# Side chain by side chain: a minibinder for SepF

On one helix of SepF, a bacterial cell division protein, a tyrosine offers a broad ring tipped with a hydroxyl group. It belongs to the largely hydrophobic site contacted by helices 1 and 4 of a 76-residue minibinder.

Target sequence: MGLFSVGKKKKKDEVEEKVLKSDQIVFDSLTHDDDPYLTSLADQLKEGKPLILNFEPLDIDQANKVIAFLSGVVYAIEGDIVNVKEKVFMFASKDVYDDGSMEEFLKEIVE

Starting binder: SIMEELGVLAAKYAAGIYDEVEEILGDEADDFVEAIEEFLEAYDNRSEENEEEIEEKIDKFYKLYAKYVEKFLERS

The predicted pose of the binder on its target:
């Protein structure tokens, strides 16, 4: 009882940041590009949550707006962007990529 | 690099919404236009000889663009 709440709440519980970052990944297939939504994405990215976003449902103009906006956010947090597959991009802070576990996870998504 | 390719996309996008960028960046908007133009020109002429120039120009662009994005978020 409370195992999940304690473990999620106590990053220090153990395995540390690697597992926590993998568990905090935001997955979304984007269907709109309004400013409040973009702000929400940016806030999650600044909190250290990796975003893995599928841009296929958006038209070109919408996709360009979102990608351009998030690339600015990524630069501001000294992060990086990975093209996971054709229209799927990952946006994250640098430390998400440093531990190597995310690269293994991304291989599984592509397969 | 993907940040360079997406930087081109971001610079072209920012140029298309310049009126909004100028409203948010104020006095820095002229510097931003220059940064956009210099980055896009360097990228259009890219070769093995100017990779370092492109990195410098994209950093200049992104510093100003990130200011715009952060101020945009504060207003939203």
């Amino acid at each position: 009882m409370g195992l999940f709440s304690v473990g999620k709440k106590k990053k220090k519980d153990e395995v540390e940041e690697k597992v926590l970052k993998s568990d905090q990944i935001v997955f979304d297939s984007l269907t709109h590009d309004d400013d409040p939504y973009l702000t929400s994405l940016a806030d999650q990215l600044k909190e250290g949550k990796p975003l893995i976003l599928n841009f296929e449902p958006l038209d070109i103009d919408q996709a360009n707006k979102v990608i351009a906006f998030l690339s600015g956010v990524v630069y501001a947090i000294e992060g990086d962007i990975v093209n996971v597959k054709e229209k799927v991009f990952m946006f994250a802070s640098k430390d998400v990529y440093d531990d190597g576990s995310m690269e293994e996870f991304l291989k599984e998504i592509v397969e | 690099s993907i940040m360079e390719e997406l930087g081109v996309l971001a610079a072209k996008y920012a140029a298309g919404i310049y009126d909004e960028v100028e409203e948010i960046l104020g006095d820095e908007a002229d510097d931003f236009v220059e940064a956009i133009e210099e980055f896009l020109e360097a990228y259009d002429n890219r070769s093995e000889e100017n990779e370092e120039e492109i990195e410098e120009k994209i950093d200049k662009f992104y510093k100003l663009y990130a200011k715009y994005v952060e101020k945009f978020l504060e207003r939203s």

All structures and outcomes here were computed, not measured. Each trial mutated the current lead, the best binder so far.

## 1. Tyrosine 13 to asparagine

In the starting binder's helix 1, Tyr13 lay against target Lys65 and Ala68. Weaker binding was computed for asparagine, so tyrosine stayed. Asn13 touched only Ala68, probably being too short to cover the lysine as well.

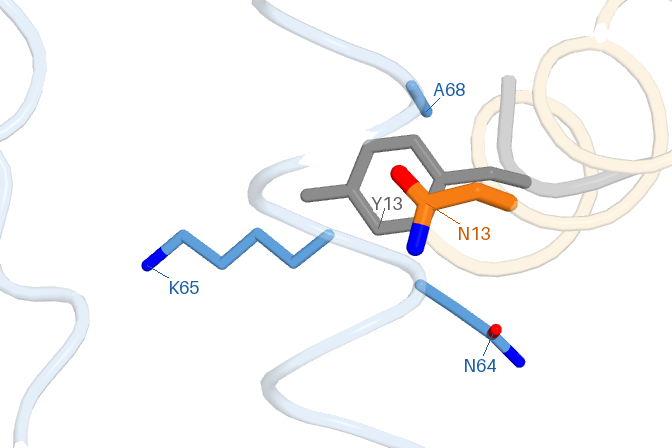
Tyrosine 13 (gray) to asparagine (orange), with target Asn64, Lys65 and Ala68 (blue). Each close-up shows one of several predicted models, with close polar atoms joined by dashes; a bond that most other predictions lack is treated as absent in the text.

## 2. Aspartate 59 to tryptophan

The binder's Asp59, in helix 4, grazed target Tyr75. The tryptophan variant was predicted to fall far short of the current lead and was dropped. It could not be placed reliably on SepF, so crowding by the bulky ring is only a guess.

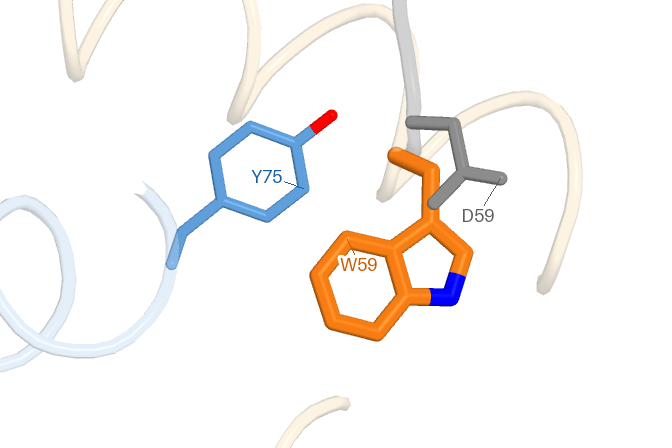
Aspartate 59 to tryptophan, beside target Tyr75.

## 3. Leucine 9 to isoleucine

In binder helix 1, Leu9 contacted target Asn64, Ile67 and Ala68. With isoleucine, the design was expected to bind more strongly and became the current lead.

Ile9 gave up Ala68, and binder Tyr65 lost a hydrogen bond. However, binder Ile2 reached target Asn83 and Phe89, and binder Leu6 also met Phe89. Isoleucine branches nearer the backbone, which may have helped the helix settle against SepF's strands.

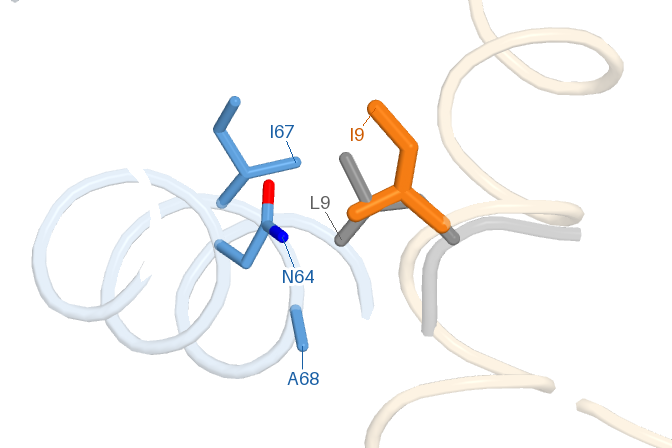
Leucine 9 to isoleucine, with target Asn64, Ile67 and Ala68.

## 4. Serine 76 to glutamine

Ser76, the binder's last residue, brushed target Thr39. Predicted binding strengthened with glutamine, and the mutation was kept. Gln76 rested against Thr39, plausibly through its longer reach, though the contact was faint in later models.

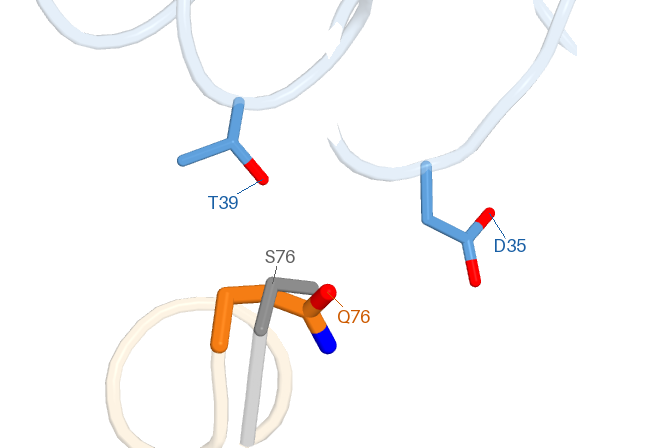
Serine 76 to glutamine, near target Asp35 and Thr39.

## 5. Phenylalanine 72 to tryptophan

Phe72, in binder helix 4, sat against target Asp35 and Phe69. Tryptophan improved modelled binding and was carried forward. It kept both partners, while binder Val69 gained contact with target Gly72. The larger ring probably covered this patch more fully.

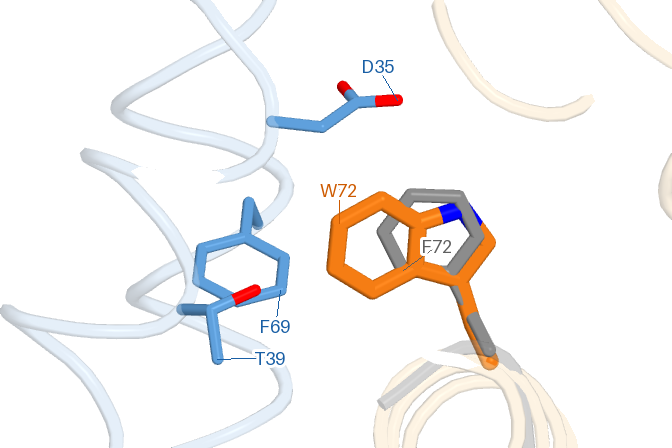
Phenylalanine 72 to tryptophan, with target Asp35, Thr39 and Phe69.

## 6. Mutations at 9, 13, 63 and 76

This trial combined isoleucine 9 to asparagine, tyrosine 13 to glutamate, lysine 63 to tryptophan and glutamine 76 to histidine. Ile9 had touched target Asn64 and Ile67, and Tyr13 target Lys65 and Ala68. Lys63 had skimmed target Tyr75, and Gln76 target Asp35 and Thr39.

Computed binding was far weaker, and none was kept. Asn9 hydrogen-bonded to the backbone of Asn64 but lost Ile67, and Glu13 traded Lys65 for Asn64. Trp63 still only skimmed Tyr75, while His76 met Asp35. Losing hydrophobic surface on helix 1 may have hurt, but no mutation was isolated.

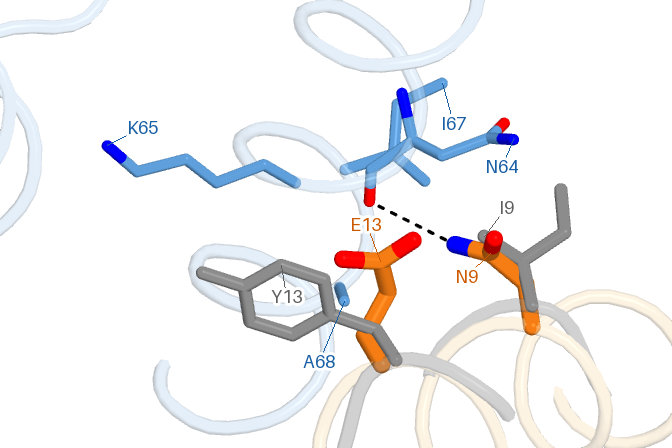
Tyrosine 13 to glutamate and isoleucine 9 to asparagine, with target Asn64, Lys65, Ile67 and Ala68.

## 7. Leucine 73 to isoleucine

Leu73, in binder helix 4, touched target Thr39, Ala42 and Phe69. The isoleucine variant performed about like the current lead in the prediction, and leucine stayed. Ile73 held only Phe69, suggesting that the other contacts added little.

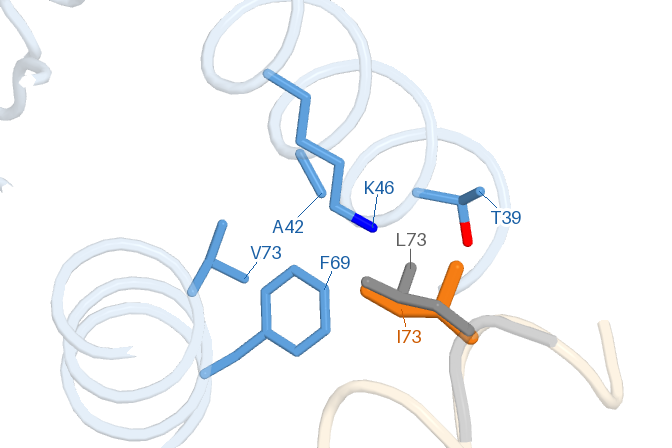
Leucine 73 to isoleucine, with target Thr39, Ala42 and Phe69.

## 8. Glutamine 76 to arginine

The binder's Gln76 lightly touched target Asp35 and Thr39. With arginine, the design was expected to bind less strongly, so glutamine remained. Arg76 nevertheless formed a salt bridge with Asp35, and the contacts do not explain the decline.

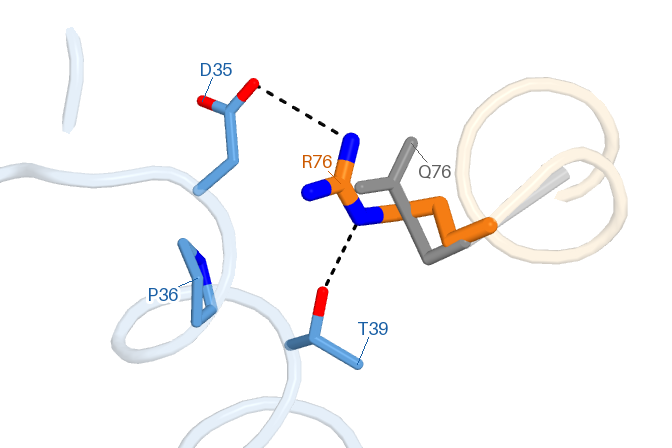
Glutamine 76 to arginine, near target Asp35, Pro36 and Thr39.

## 9. Mutations at 3, 10, 63 and 73

The mutations were methionine 3 to phenylalanine, alanine 10 to leucine, lysine 63 to arginine and leucine 73 to histidine. In helix 1, Met3 had contacted target Val74, Tyr75 and Ile81, and Ala10 target Ala68. Lys63 had grazed target Tyr75, while Leu73 lay against target Thr39, Ala42 and Phe69.

Predicted binding faded sharply, and the set was discarded. The binder shifted, and although Leu10 kept Ala68, the other new residues found no stable partner. Extra bulk on helix 1 or a polar ring at 73 could have been responsible.

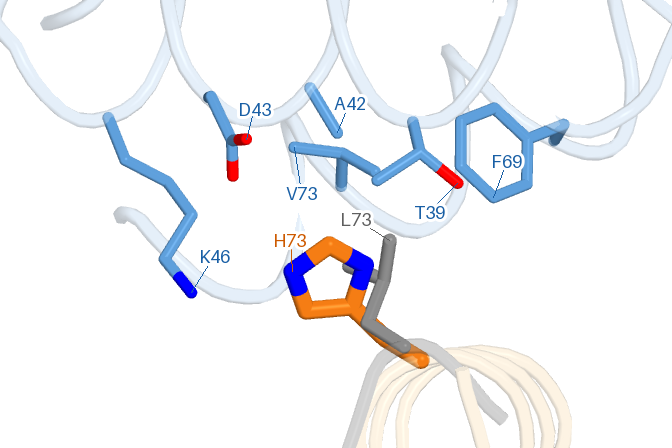
Leucine 73 to histidine, with target Thr39, Ala42 and Phe69.

## 10. Mutations at 2, 3, 66 and 76

This trial joined isoleucine 2 to serine, methionine 3 to alanine, alanine 66 to serine and glutamine 76 to glycine. Ile2 had covered target Ile81, Asn83 and Phe89, and Met3 target Val74, Tyr75 and Ile81. Ala66, in helix 4, had met target Tyr75 and Ala76, while Gln76 brushed target Asp35 and Thr39.

Together they impaired modelled binding and were set aside. Ser66 touched target Gly72 and Tyr75, but the other three lost steady contact, and binder Leu6 and Ile9 both left target Ile67. The smaller side chains probably loosened helix 1.

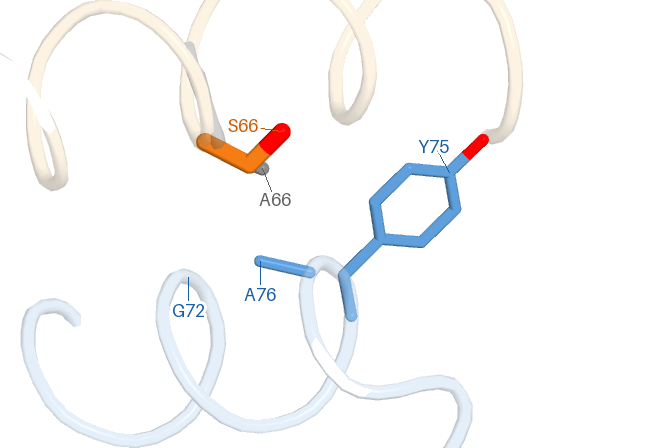
Alanine 66 to serine, with target Gly72, Tyr75 and Ala76.

## 11. Mutations at 6, 36, 62 and 65

Leucine 6 to phenylalanine came with isoleucine 36 to serine, tyrosine 62 to phenylalanine and tyrosine 65 to histidine. Leu6 had touched target Ile67, Ile81 and Phe89, whereas Ile36, in helix 3, had no lasting target contact. In helix 4, Tyr62 had met target Ser71 and Tyr75. Tyr65 had lain on target Ala68 and Gly72, hydrogen-bonding to the backbone of Ala68 and Phe69.

Computed binding was essentially unaltered, and the current lead stood. Phe6 added target Phe91, Ser36 stayed clear, Phe62 kept both partners, and His65 retained only the bond to Ala68. Position 62 may not need its hydroxyl, although gains and losses could have cancelled.

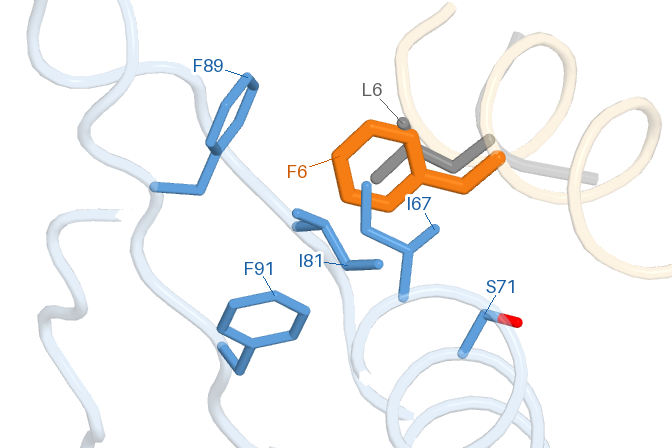
Leucine 6 to phenylalanine, with target Ile67, Ile81, Phe89 and Phe91.

## 12. Mutations at 2, 9, 65 and 73

This set comprised isoleucine 2 to glutamate, isoleucine 9 to threonine, tyrosine 65 to leucine and leucine 73 to phenylalanine. Ile2 had contacted target Ile81, Asn83 and Phe89, and Ile9 target Asn64 and Ile67. Tyr65 had engaged target Ala68, Phe69 and Gly72, and Leu73 target Thr39, Ala42 and Phe69.

The variant was predicted to outperform the current lead and replaced it. Glu2 added target Val82 and a backbone-to-backbone hydrogen bond with Ile81, while binder Ser1 hydrogen-bonded to target Asp80. Thr9 kept both partners, Leu65 kept only Gly72, and Phe73 added target Leu38 and Val73. Binder Tyr13 also gained target Asn64 and Phe69. Better seating of helix 1 may have outweighed losses along helix 4, but no single mutation can take the credit.

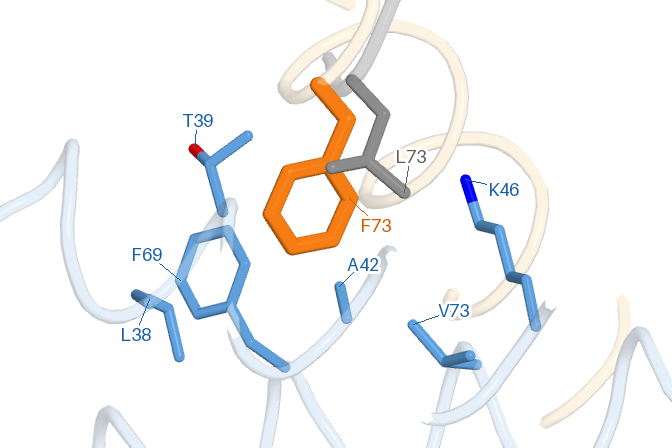
Leucine 73 to phenylalanine, with target Leu38, Thr39, Ala42, Phe69 and Val73.

## 13. Tyrosine 62 to leucine

The binder's Tyr62 rested on target Ser71 and Tyr75. With leucine, the design was expected to bind far less strongly, so tyrosine stayed. Leu62 lost Ser71, and binder Glu2, Met3 and Phe73 also shed contacts. A flat ring here may help position both helices.

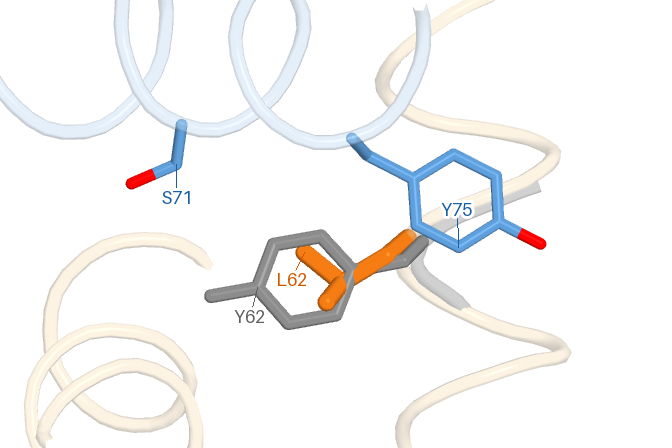
Tyrosine 62 to leucine, with target Ser71 and Tyr75.

## 14. Phenylalanine 73 to leucine

The binder's Phe73 spanned target Leu38, Thr39, Ala42, Phe69 and Val73. Predicted binding held roughly steady with leucine, and phenylalanine was retained. Leu73 touched only Thr39 and Ala42, so the ring's wider reach probably did not drive the gain in trial 12.

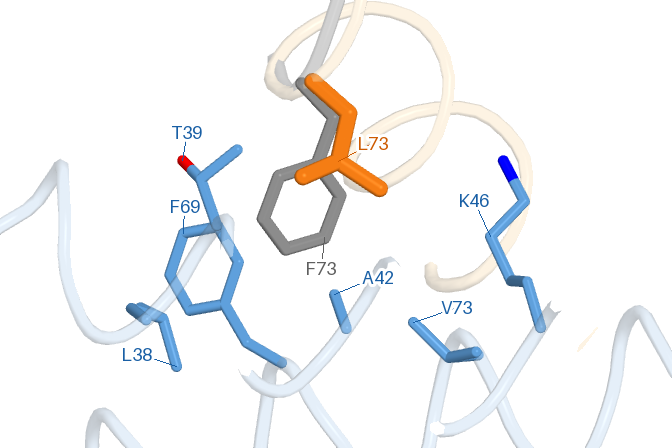
Phenylalanine 73 to leucine, with target Leu38, Thr39, Ala42, Phe69 and Val73.

## 15. Threonine 9 to glutamine

The binder's Thr9 contacted target Asn64 and Ile67. Glutamine hardly moved modelled binding and was not adopted. It kept both partners and hydrogen-bonded to Asn64, a bond that may merely have replaced one with water.

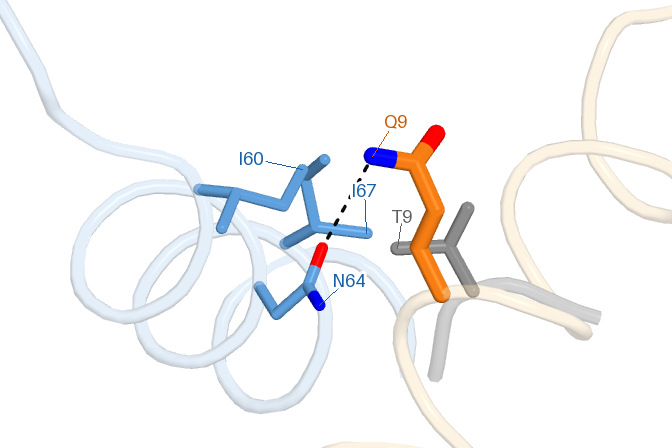
Threonine 9 to glutamine, with target Ile60, Asn64 and Ile67.

## 16. Tyrosine 62 to glutamine

In the current lead, Tyr62 still lay against target Ser71 and Tyr75. Far weaker binding was computed for glutamine, and tyrosine remained. No reliable bound arrangement emerged. Presumably a flexible amide could not stand in for the aromatic ring.

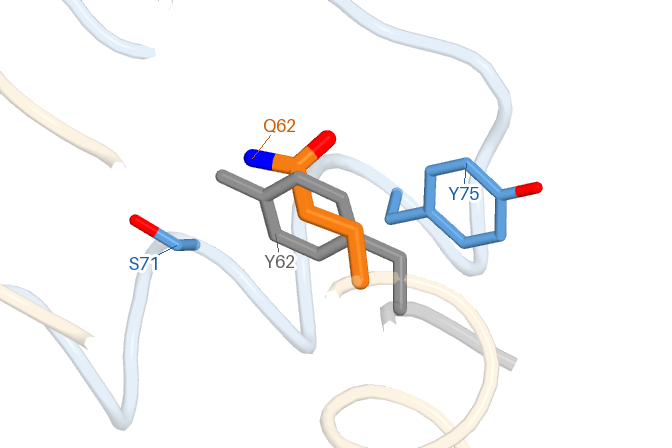
Tyrosine 62 to glutamine, with target Ser71 and Tyr75.

## What SepF wants from a binder

The best design came from trial 12. It had a confidently modelled interface and was predicted to bind far better than the start, from which it differed by Glu2, Thr9, Leu65, Trp72, Phe73 and Gln76.

Final binder: SEMEELGVTAAKYAAGIYDEVEEILGDEADDFVEAIEEFLEAYDNRSEENEEEIEEKIDKFYKLLAKYVEKWFERQ

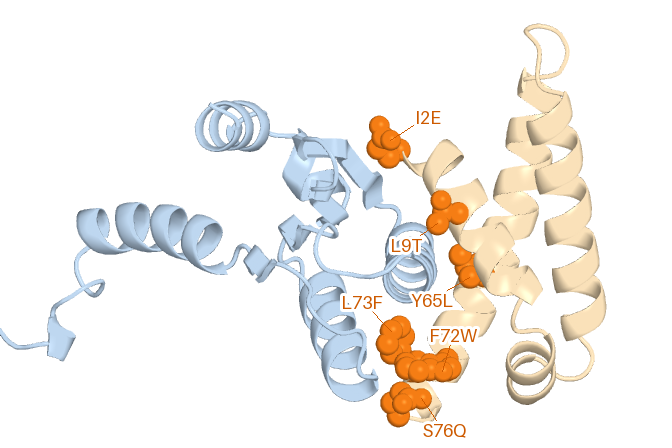
The final complex, with SepF pale blue, the binder pale orange and side chains that differ from the start as orange spheres.

On binder helix 4, the predictions favored an aromatic ring at 62 against target Ser71 and Tyr75, and tryptophan at 72 against target Asp35 and Phe69. Position 73 accepted leucine, isoleucine or phenylalanine, all hydrophobic. At the terminal position 76, glutamine beat serine and arginine.

On helix 1, they favored tyrosine over asparagine at 13. The best design kept hydrophobic Met3 and Leu6 against target Ile81, with Glu2 bonded to that residue's backbone. Position 9 could be polar or nonpolar, but its better-ranked versions all reached target Ile67.

The predictions argued most clearly against tryptophan at 59 and leucine or glutamine at 62. They also disfavored combinations that pulled helix 1 away from target Ile67, and an added salt bridge or hydrogen bond did not by itself ensure a better design.